# Designing a minibinder against a DUF695 protein

The target is a DUF695 domain-containing protein from Actinomycetes, and the sequence used here may be just one domain of it.

Target sequence: MQLITDEDPPRFVQIWPSEATGEWVVREGVLGRAGRLRETGLDPASSPLDELTAPYLERAYAEADVDRYDYVVIQFPMRNSAYDRRLIERASEWLDQYLDERGLGYVDGYDRGKRESGGRIVVNIFARAKDGELGSVAAMAALRKGAADATRATIAHRGVDVDDWTIRYERSSGKLPGGFSL

Starting minibinder, 67 residues: GDYDFDLAEIDRSVERIVAAFPVKDLEDIVEDMARMLHNAPPGSEQQAWLKLHLPRLIRRVAEKRRQ

Modelled complex:
């Protein structure tokens, strides 16, 4: 679970049970920076989640409205089926972890197929981000850290109520005719 | 084309980026943005956005490096 403040910059807290111990783990920090991890030593059976979240709610943390998150797309031109499958697996997992550790968002899915603007085949990795501008820059940084070959990627974002995509990263070697589309 | 950017929002966006990333990542981001500006289609939204963000980001990264 995640709570966020309205501060500038926003702060976040995440609370989940450890896979190793089953005890509550807390990660918190400033939105966009890797959060600080704390093992609480508390068992969910003895200390319910509401008990851990109450102090944060009193400090103006609130549940994030993920339905209002911006869309971020990381798009690669097709290479071949084996390469694209490996790309999807590695990049989706790495990007998801990279965004989540910073409270920025999460990877929501992927597809591979012809673009709406043309018959060219692309791989799309879909993310949801609290702030699409910051999420796009974070995705660019994540690719450089080894998630995928950034020289092939285009990164764009839009708001939920916005029809058009705003490109924030584009490589000439990865650019496709007909402008950006899914 | 003509794009209506709010300079205050640009300053806030740059501050959020600078706050979110360590200097090493910011230096990589600056390098990427500089390359994108060089290749941006004239008159595009991308070009306009980069012309406003990149100089501000370069200045703030230099300031952060000194901290």
């Amino acid at each position: 679970m995640q709570l966020i403040t309205d501060e500038d910059p926003p702060r976040f807290v995440q609370i989940w049970p450890s896979e190793a111990t089953g005890e509550w783990v807390v990660r918190e920090g400033v939105l966009g920076r890797a959060g600080r991890l704390r093992e609480t030593g508390l068992d969910p059976a003895s200390s319910p989640l509401d008990e851990l979240t109450a102090p944060y709610l009193e400090r103006a943390y609130a549940e994030a409205d993920v339905d209002r998150y911006d869309y971020v797309v990381i798009q690669f031109p097709m290479r071949n089926s084996a390469y694209d499958r490996r790309l999807i697996e590695r990049a989706s997992e790495w990007l998801d972890q990279y965004l989540d550790e910073r409270g920025l968002g999460y990877v929501d899915g992927y597809d591979r197929g012809k673009r709406e603007s043309g018959g060219r085949i692309v791989v799309n990795i879909f993310a949801r981000a609290k702030d699409g501008e910051l999420g796009s820059v974070a995705a660019m940084a994540a690719l450089r850290k080894g998630a995928a070959d950034a020289t092939r990627a285009t990164i764009a974002h839009r708001g939920v109520d916005v029809d058009d995509w705003t490109i924030r990263y584009e490589r000439s070697s990865g650019k496709l005719p007909g402008g950006f589309s899914l | 084309g003509d794009y209506d950017f709010d300079l205050a929002e640009i300053d806030r966006s740059v501050e959020r980026i600078v706050a979110a990333f360590p200097v090493k990542d910011l230096e990589d981001i600056v390098e990427d943005m500089a390359r994108m500006l060089h290749n941006a289609p004239p008159g595009s939204e991308q070009q306009a956005w980069l012309k406003l963000h990149l100089p501000r980001l370069i200045r703030r990264v230099a300031e952060k490096r000194r901290q």

The site centres on a target helix bearing nonpolar Leu134, Val137, Ala138 and Met140, followed by basic Arg144 and Lys145. Beside it lie a strand carrying Arg168 and Tyr169, the loop after that strand, and another loop containing Gly32 and Arg33.

All structures and outcomes here are computed predictions, with no experimental test behind them. Each variant makes one swap in the incumbent, the best binder so far, which at first is the starting design.

## Phe21Tyr

Phe21, in the loop after the binder's first helix, rests against target Leu134, Val137 and Ala138. Following Phe21Tyr, the complex shows greatly impaired predicted binding. The variant has no reliable placement on the target. Tyrosine adds only a hydroxyl, so the likely lesson is that this nonpolar patch closely fits phenylalanine.

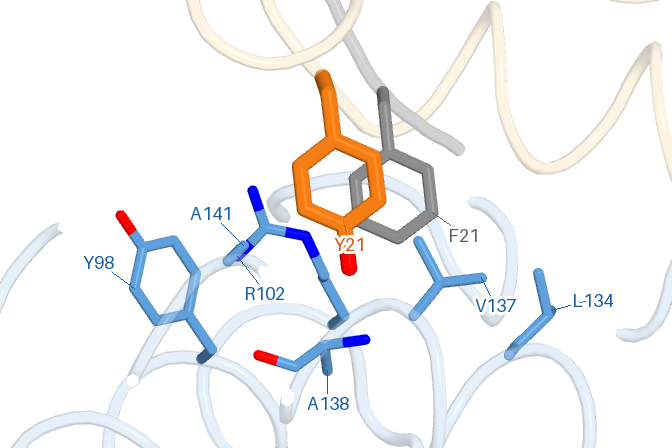
Phe21Tyr near target Leu134, Val137 and Ala138, with the old side chain gray, the new one orange and target residues blue. Throughout, dashed lines are the polar contacts of just the one model drawn; the discussion ignores those that don't recur across predictions.

## Glu45Gln

Glu45, in the binder's third helix, forms a salt bridge with target Arg168. With Glu45Gln, the binder likely ranks below the incumbent, and its docking is uncertain. Glutamine keeps the shape but drops the charge, suggesting that a negative charge is useful here.

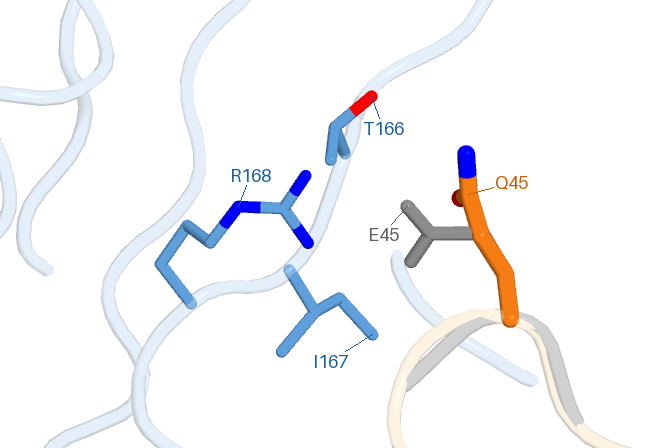
Glu45Gln, laid onto the incumbent's pose, near target Thr166, Ile167 and Arg168.

## Arg16Lys

Arg16, in the binder's first helix, pairs with target Asp8 and Asp131. One would expect the Arg16Lys variant to bind more weakly than the incumbent. No dependable pose emerges. The positive charge survives, so arginine's reach and its broad, hydrogen-bonding guanidinium group probably matter too.

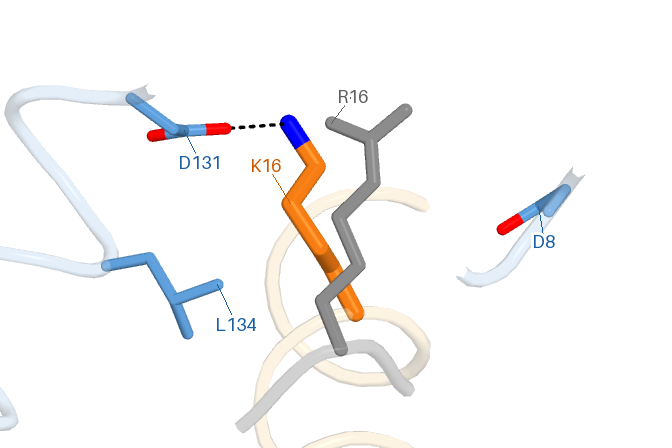
Arg16Lys near target Asp8, Asp131 and Leu134.

## Ala20Asp

Ala20, near the end of the binder's first helix, lies against target Gly32. Per the model, binding after Ala20Asp moves sharply downward, and the binder finds no settled position. A methyl group can sit close to the target, whereas a larger, polar side chain plausibly lacks both room and access to water.

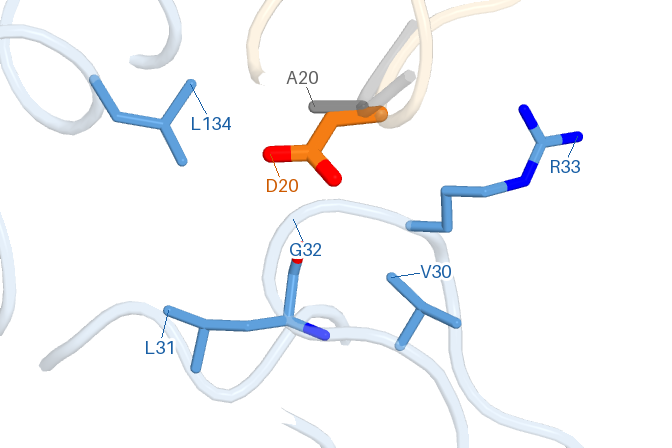
Ala20Asp, laid onto the incumbent's pose, near target Leu31, Gly32, Arg33 and Leu134.

## Met36Arg

Met36, in the binder's second helix, leans on target Tyr169. With Met36Arg in place, predicted binding falls steeply. The complex is too uncertain to read contacts from. Arginine presumably spoils a nonpolar contact while bringing positive charge to an already basic region.

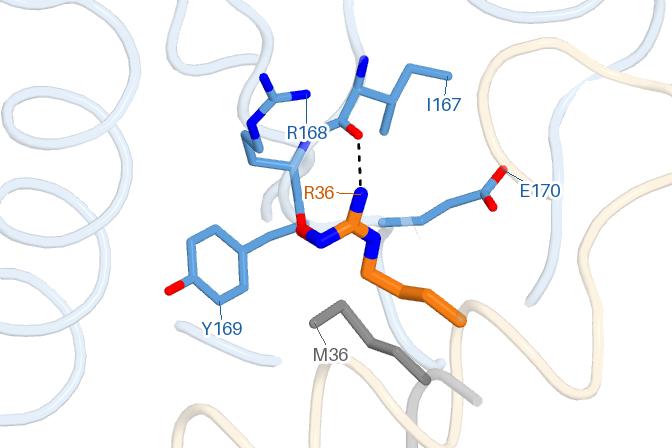
Met36Arg near target Ile167, Arg168, Tyr169 and Glu170.

## Glu45Lys

This swap reverses the charge of binder Glu45, the partner of target Arg168. Following Glu45Lys, the complex shows impaired predicted binding, without a trustworthy pose. Repulsion may contribute, but neutral glutamine also loses ground, so removal of the acid is the simpler explanation.

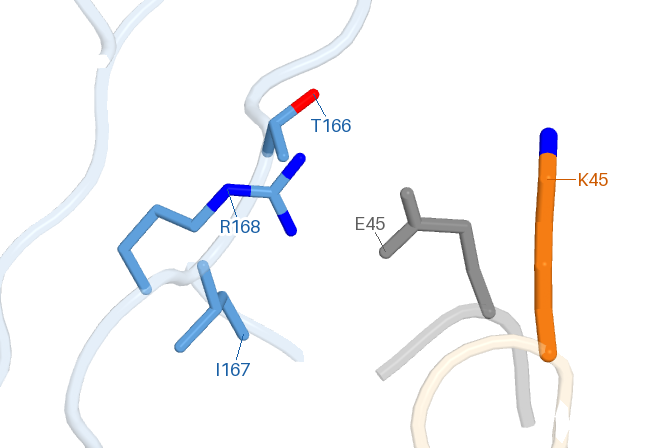
Glu45Lys near target Thr166, Ile167 and Arg168.

## Phe21Met

Here a flexible nonpolar chain replaces the binder ring that touches target Leu134, Val137 and Ala138. With Phe21Met, the binder likely ranks far below the incumbent. Its placement is unresolved. Hydrophobicity alone seems insufficient, perhaps because methionine lacks the ring's broad, rigid face.

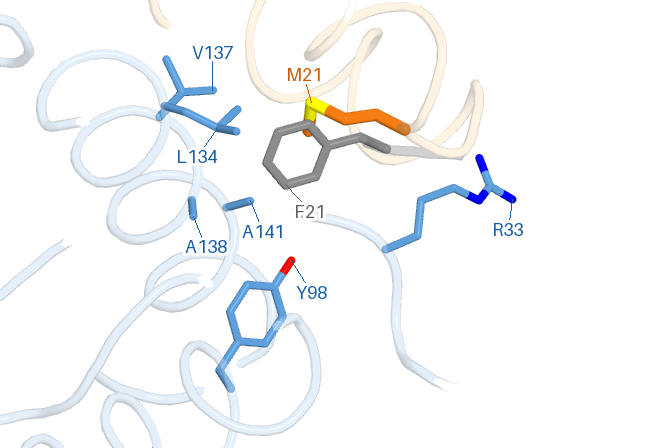
Phe21Met, laid onto the incumbent's pose, near target Tyr98, Leu134, Val137 and Ala138.

## Phe21Leu

Leucine offers a branched, smaller substitute for binder Phe21 on that same patch. One would expect the Phe21Leu variant to bind much more weakly than the incumbent, and it has no convincing docked arrangement. Together, the three substitutes suggest that the patch needs both the shape and the nonpolar character of phenylalanine.

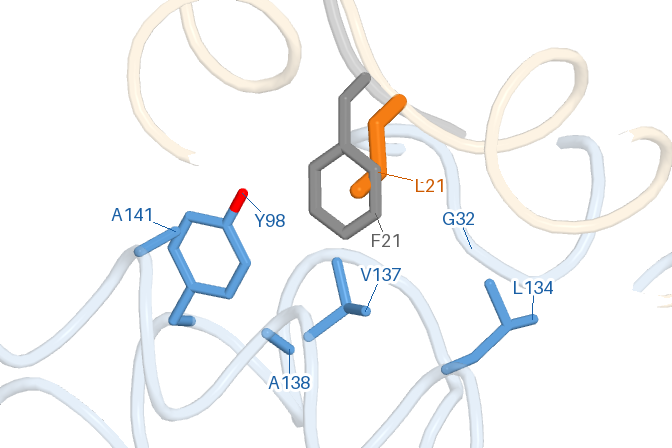
Phe21Leu near target Tyr98, Leu134, Val137 and Ala138.

## Glu31Tyr

Glu31, in the binder's second helix, makes a salt bridge with target Arg144. Per the model, binding after Glu31Tyr moves upward, and this variant becomes the incumbent.

Tyr31 now lies against Arg144. An aromatic ring can cover an arginine's aliphatic chain or stack with its guanidinium, while binder Asp28 remains nearby to pair with the charge.

Contacts also shift elsewhere. Binder Met33 and Met36 gain contact with target Met140, and binder Asn39 forms a backbone-to-backbone hydrogen bond with target Ser172. Meanwhile, the first helix loses three interactions: Arg16 with target Asp8, the Ala19 backbone with target Arg33, and Ala20 with target Gly32. The gain may therefore reflect a reseated binder as well as the ring itself.

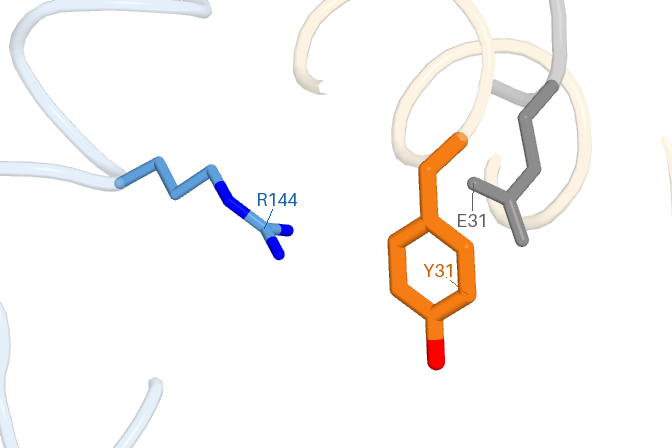
Glu31Tyr beside target Arg144.

## Trp49Phe

In the new incumbent, Trp49 of the third helix hydrogen-bonds to target Glu133 and rests on Arg168. With Trp49Phe in place, predicted binding drops heavily, and no pose is well supported. Phenylalanine has a smaller face and lacks the indole NH, so it probably weakens both interactions at once.

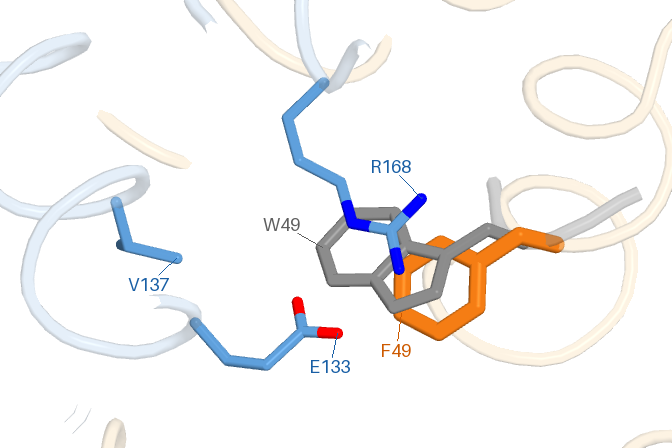
Trp49Phe, laid onto the incumbent's pose, near target Glu133, Val137 and Arg168.

## Asp25His

Asp25, early in the binder's second helix, touches target Tyr98 and forms a salt bridge with Lys145. Following Asp25His, the complex shows severely impaired predicted binding. Where the variant sits is unclear. Histidine is bulkier and carries no negative charge, and either difference could be costly beside the lysine.

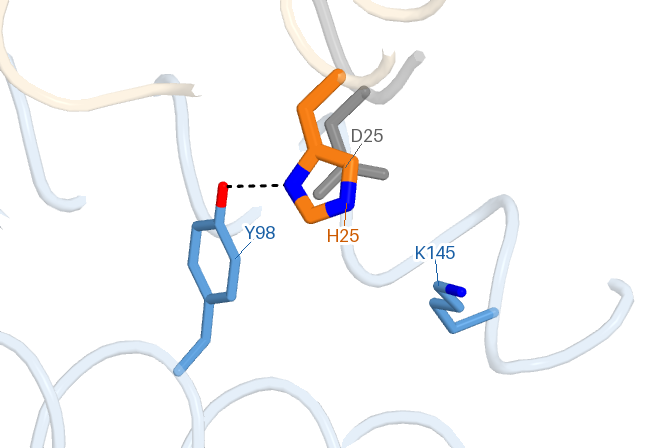
Asp25His near target Tyr98 and Lys145.

## Ile17Met

Ile17, in the binder's first helix, nestles against target Leu134 and Val137. With Ile17Met, the binder likely ranks far below the incumbent and lacks a credible pose. Both residues are nonpolar, which points to shape: compact, branched isoleucine may fill this space better than a longer, floppier chain.

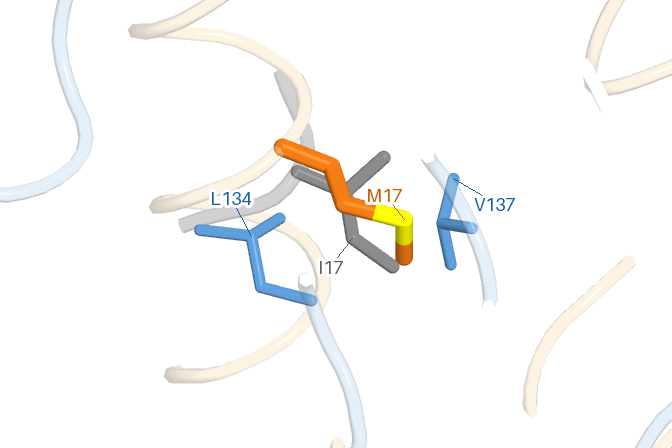
Ile17Met, laid onto the incumbent's pose, near target Leu134 and Val137.

## Asp28Gln

Asp28, in the binder's second helix, pairs with target Arg144. One would expect the Asp28Gln variant to bind more weakly than the incumbent. Gln28 still touches the arginine, but the salt bridge is gone. With Glu31 already replaced, this remaining charge pair may be harder to spare.

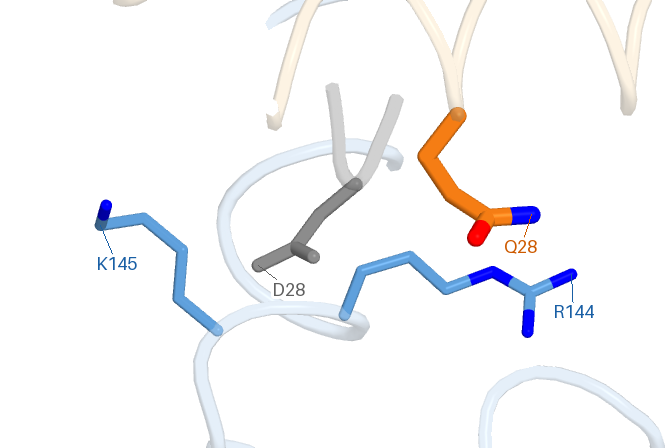
Asp28Gln near target Arg144 and Lys145.

## Glu45Tyr

In the present incumbent, binder Glu45 no longer has a consistent contact with the target. Per the model, binding after Glu45Tyr moves far downward, leaving the docking in doubt. The contacts do not explain this, although added bulk could compound the loss of charge.

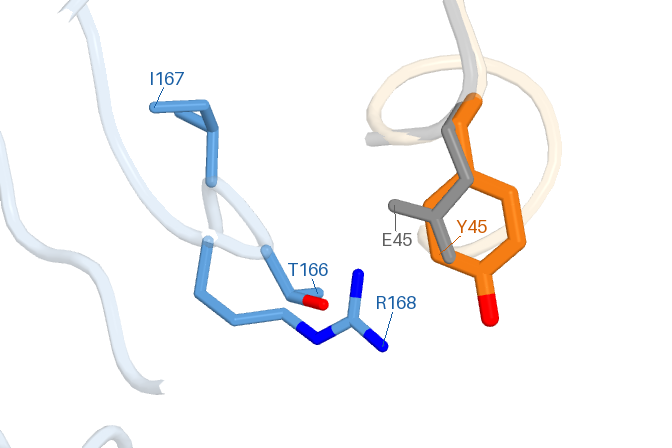
Glu45Tyr, laid onto the incumbent's pose, near target Thr166, Ile167 and Arg168.

## Glu45Asn

Asparagine puts a short, neutral side chain at binder position 45, where glutamate has no steady partner. With Glu45Asn in place, predicted binding falls. Asn45 only grazes target Arg168. All four replacements remove the acid and fare worse, even when there is no steady salt bridge to lose. Longer-range attraction or stabilization of the binder's own helix could be responsible.

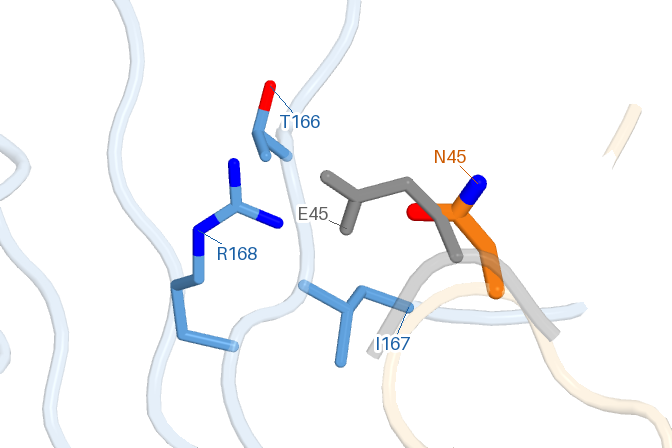
Glu45Asn near target Thr166, Ile167 and Arg168.

## Ala20Asn

Binder Ala20 now sits against target Leu134. Following Ala20Asn, the complex shows greatly impaired predicted binding and no well-defined arrangement. Since neutral asparagine suffers as aspartate did, size or polarity is a likelier problem than charge alone.

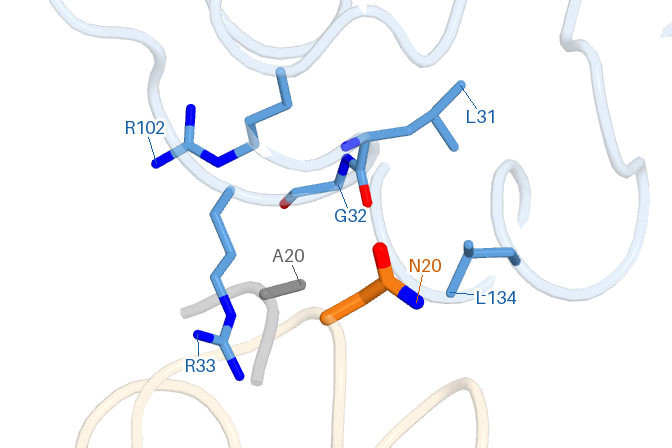
Ala20Asn near target Gly32, Arg33, Arg102 and Leu134.

## Pro41Met

Pro41, in the loop between the binder's second and third helices, only brushes target Glu170 and Lys175. With Pro41Met, the binder likely ranks far above the incumbent, and the swap is kept.

Met41 forms a backbone-to-backbone hydrogen bond with target Glu170, and it rests against Ser172 and Lys175. Proline has no backbone NH and restricts the chain's geometry, so replacing it plausibly lets the two loops pair. How much depends on methionine specifically is unknown, since no other residue is tried here.

Elsewhere, binder Ala40 gains contact with target Tyr169, binder Gln46 hydrogen-bonds to target Glu170, and binder Arg16 forms a salt bridge with target Glu133.

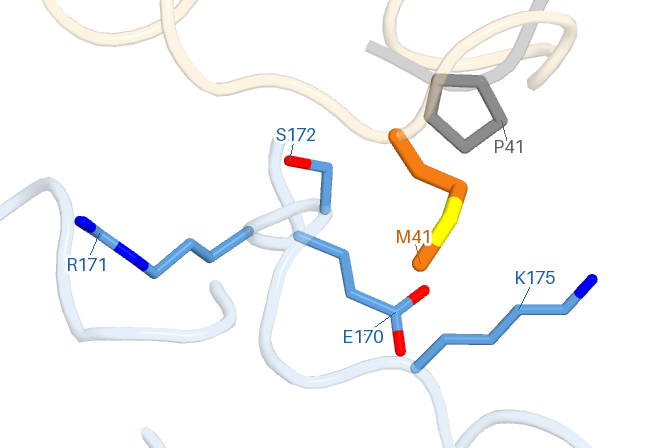
Pro41Met near target Glu170, Arg171, Ser172 and Lys175.

## The resulting design

The best design overall carries Glu31Tyr and Pro41Met. It is predicted to bind far better than the starting design, with a confidently modelled interface.

Final sequence: GDYDFDLAEIDRSVERIVAAFPVKDLEDIVYDMARMLHNAMPGSEQQAWLKLHLPRLIRRVAEKRRQ

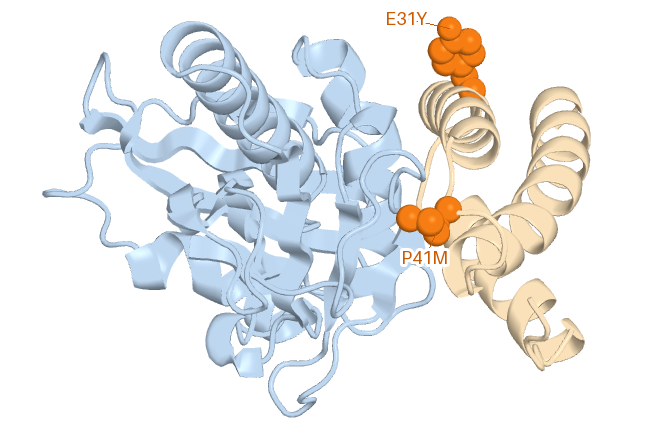
The whole final complex, with the target pale blue, the binder pale orange and the side chains that differ from the start as orange spheres.

## What this target wants from a binder

The predictions favor a closely fitted nonpolar core. Binder Ile17, Ala20 and Phe21 cover the region around target Leu134, Val137 and Ala138, calling for a branched chain, a small side chain and a plain aromatic ring, respectively. Binder Met36 supplies nonpolar contact with target Met140 and Tyr169, while Trp49 offers a large ring between target Glu133 and Arg168.

Around this core, they favor complementary charges. In the final model, binder Arg16 pairs with target Asp131 and Glu133, Asp25 with target Arg102, and Asp28 with target Arg144 and Lys145. Glutamate is also preferred at binder position 45, despite having no steady partner.

The predicted gains come from an aromatic ring at binder position 31, against target Arg144, and from methionine at position 41, whose backbone pairs with target Glu170.

The predictions argue against larger polar residues at binder position 20, arginine at 36, proline at 41, and removing the acids at 25, 28 or 45. Even conservative swaps at 16, 17, 21 and 49 lower predicted binding, so matching a residue's chemical class is not enough at these positions.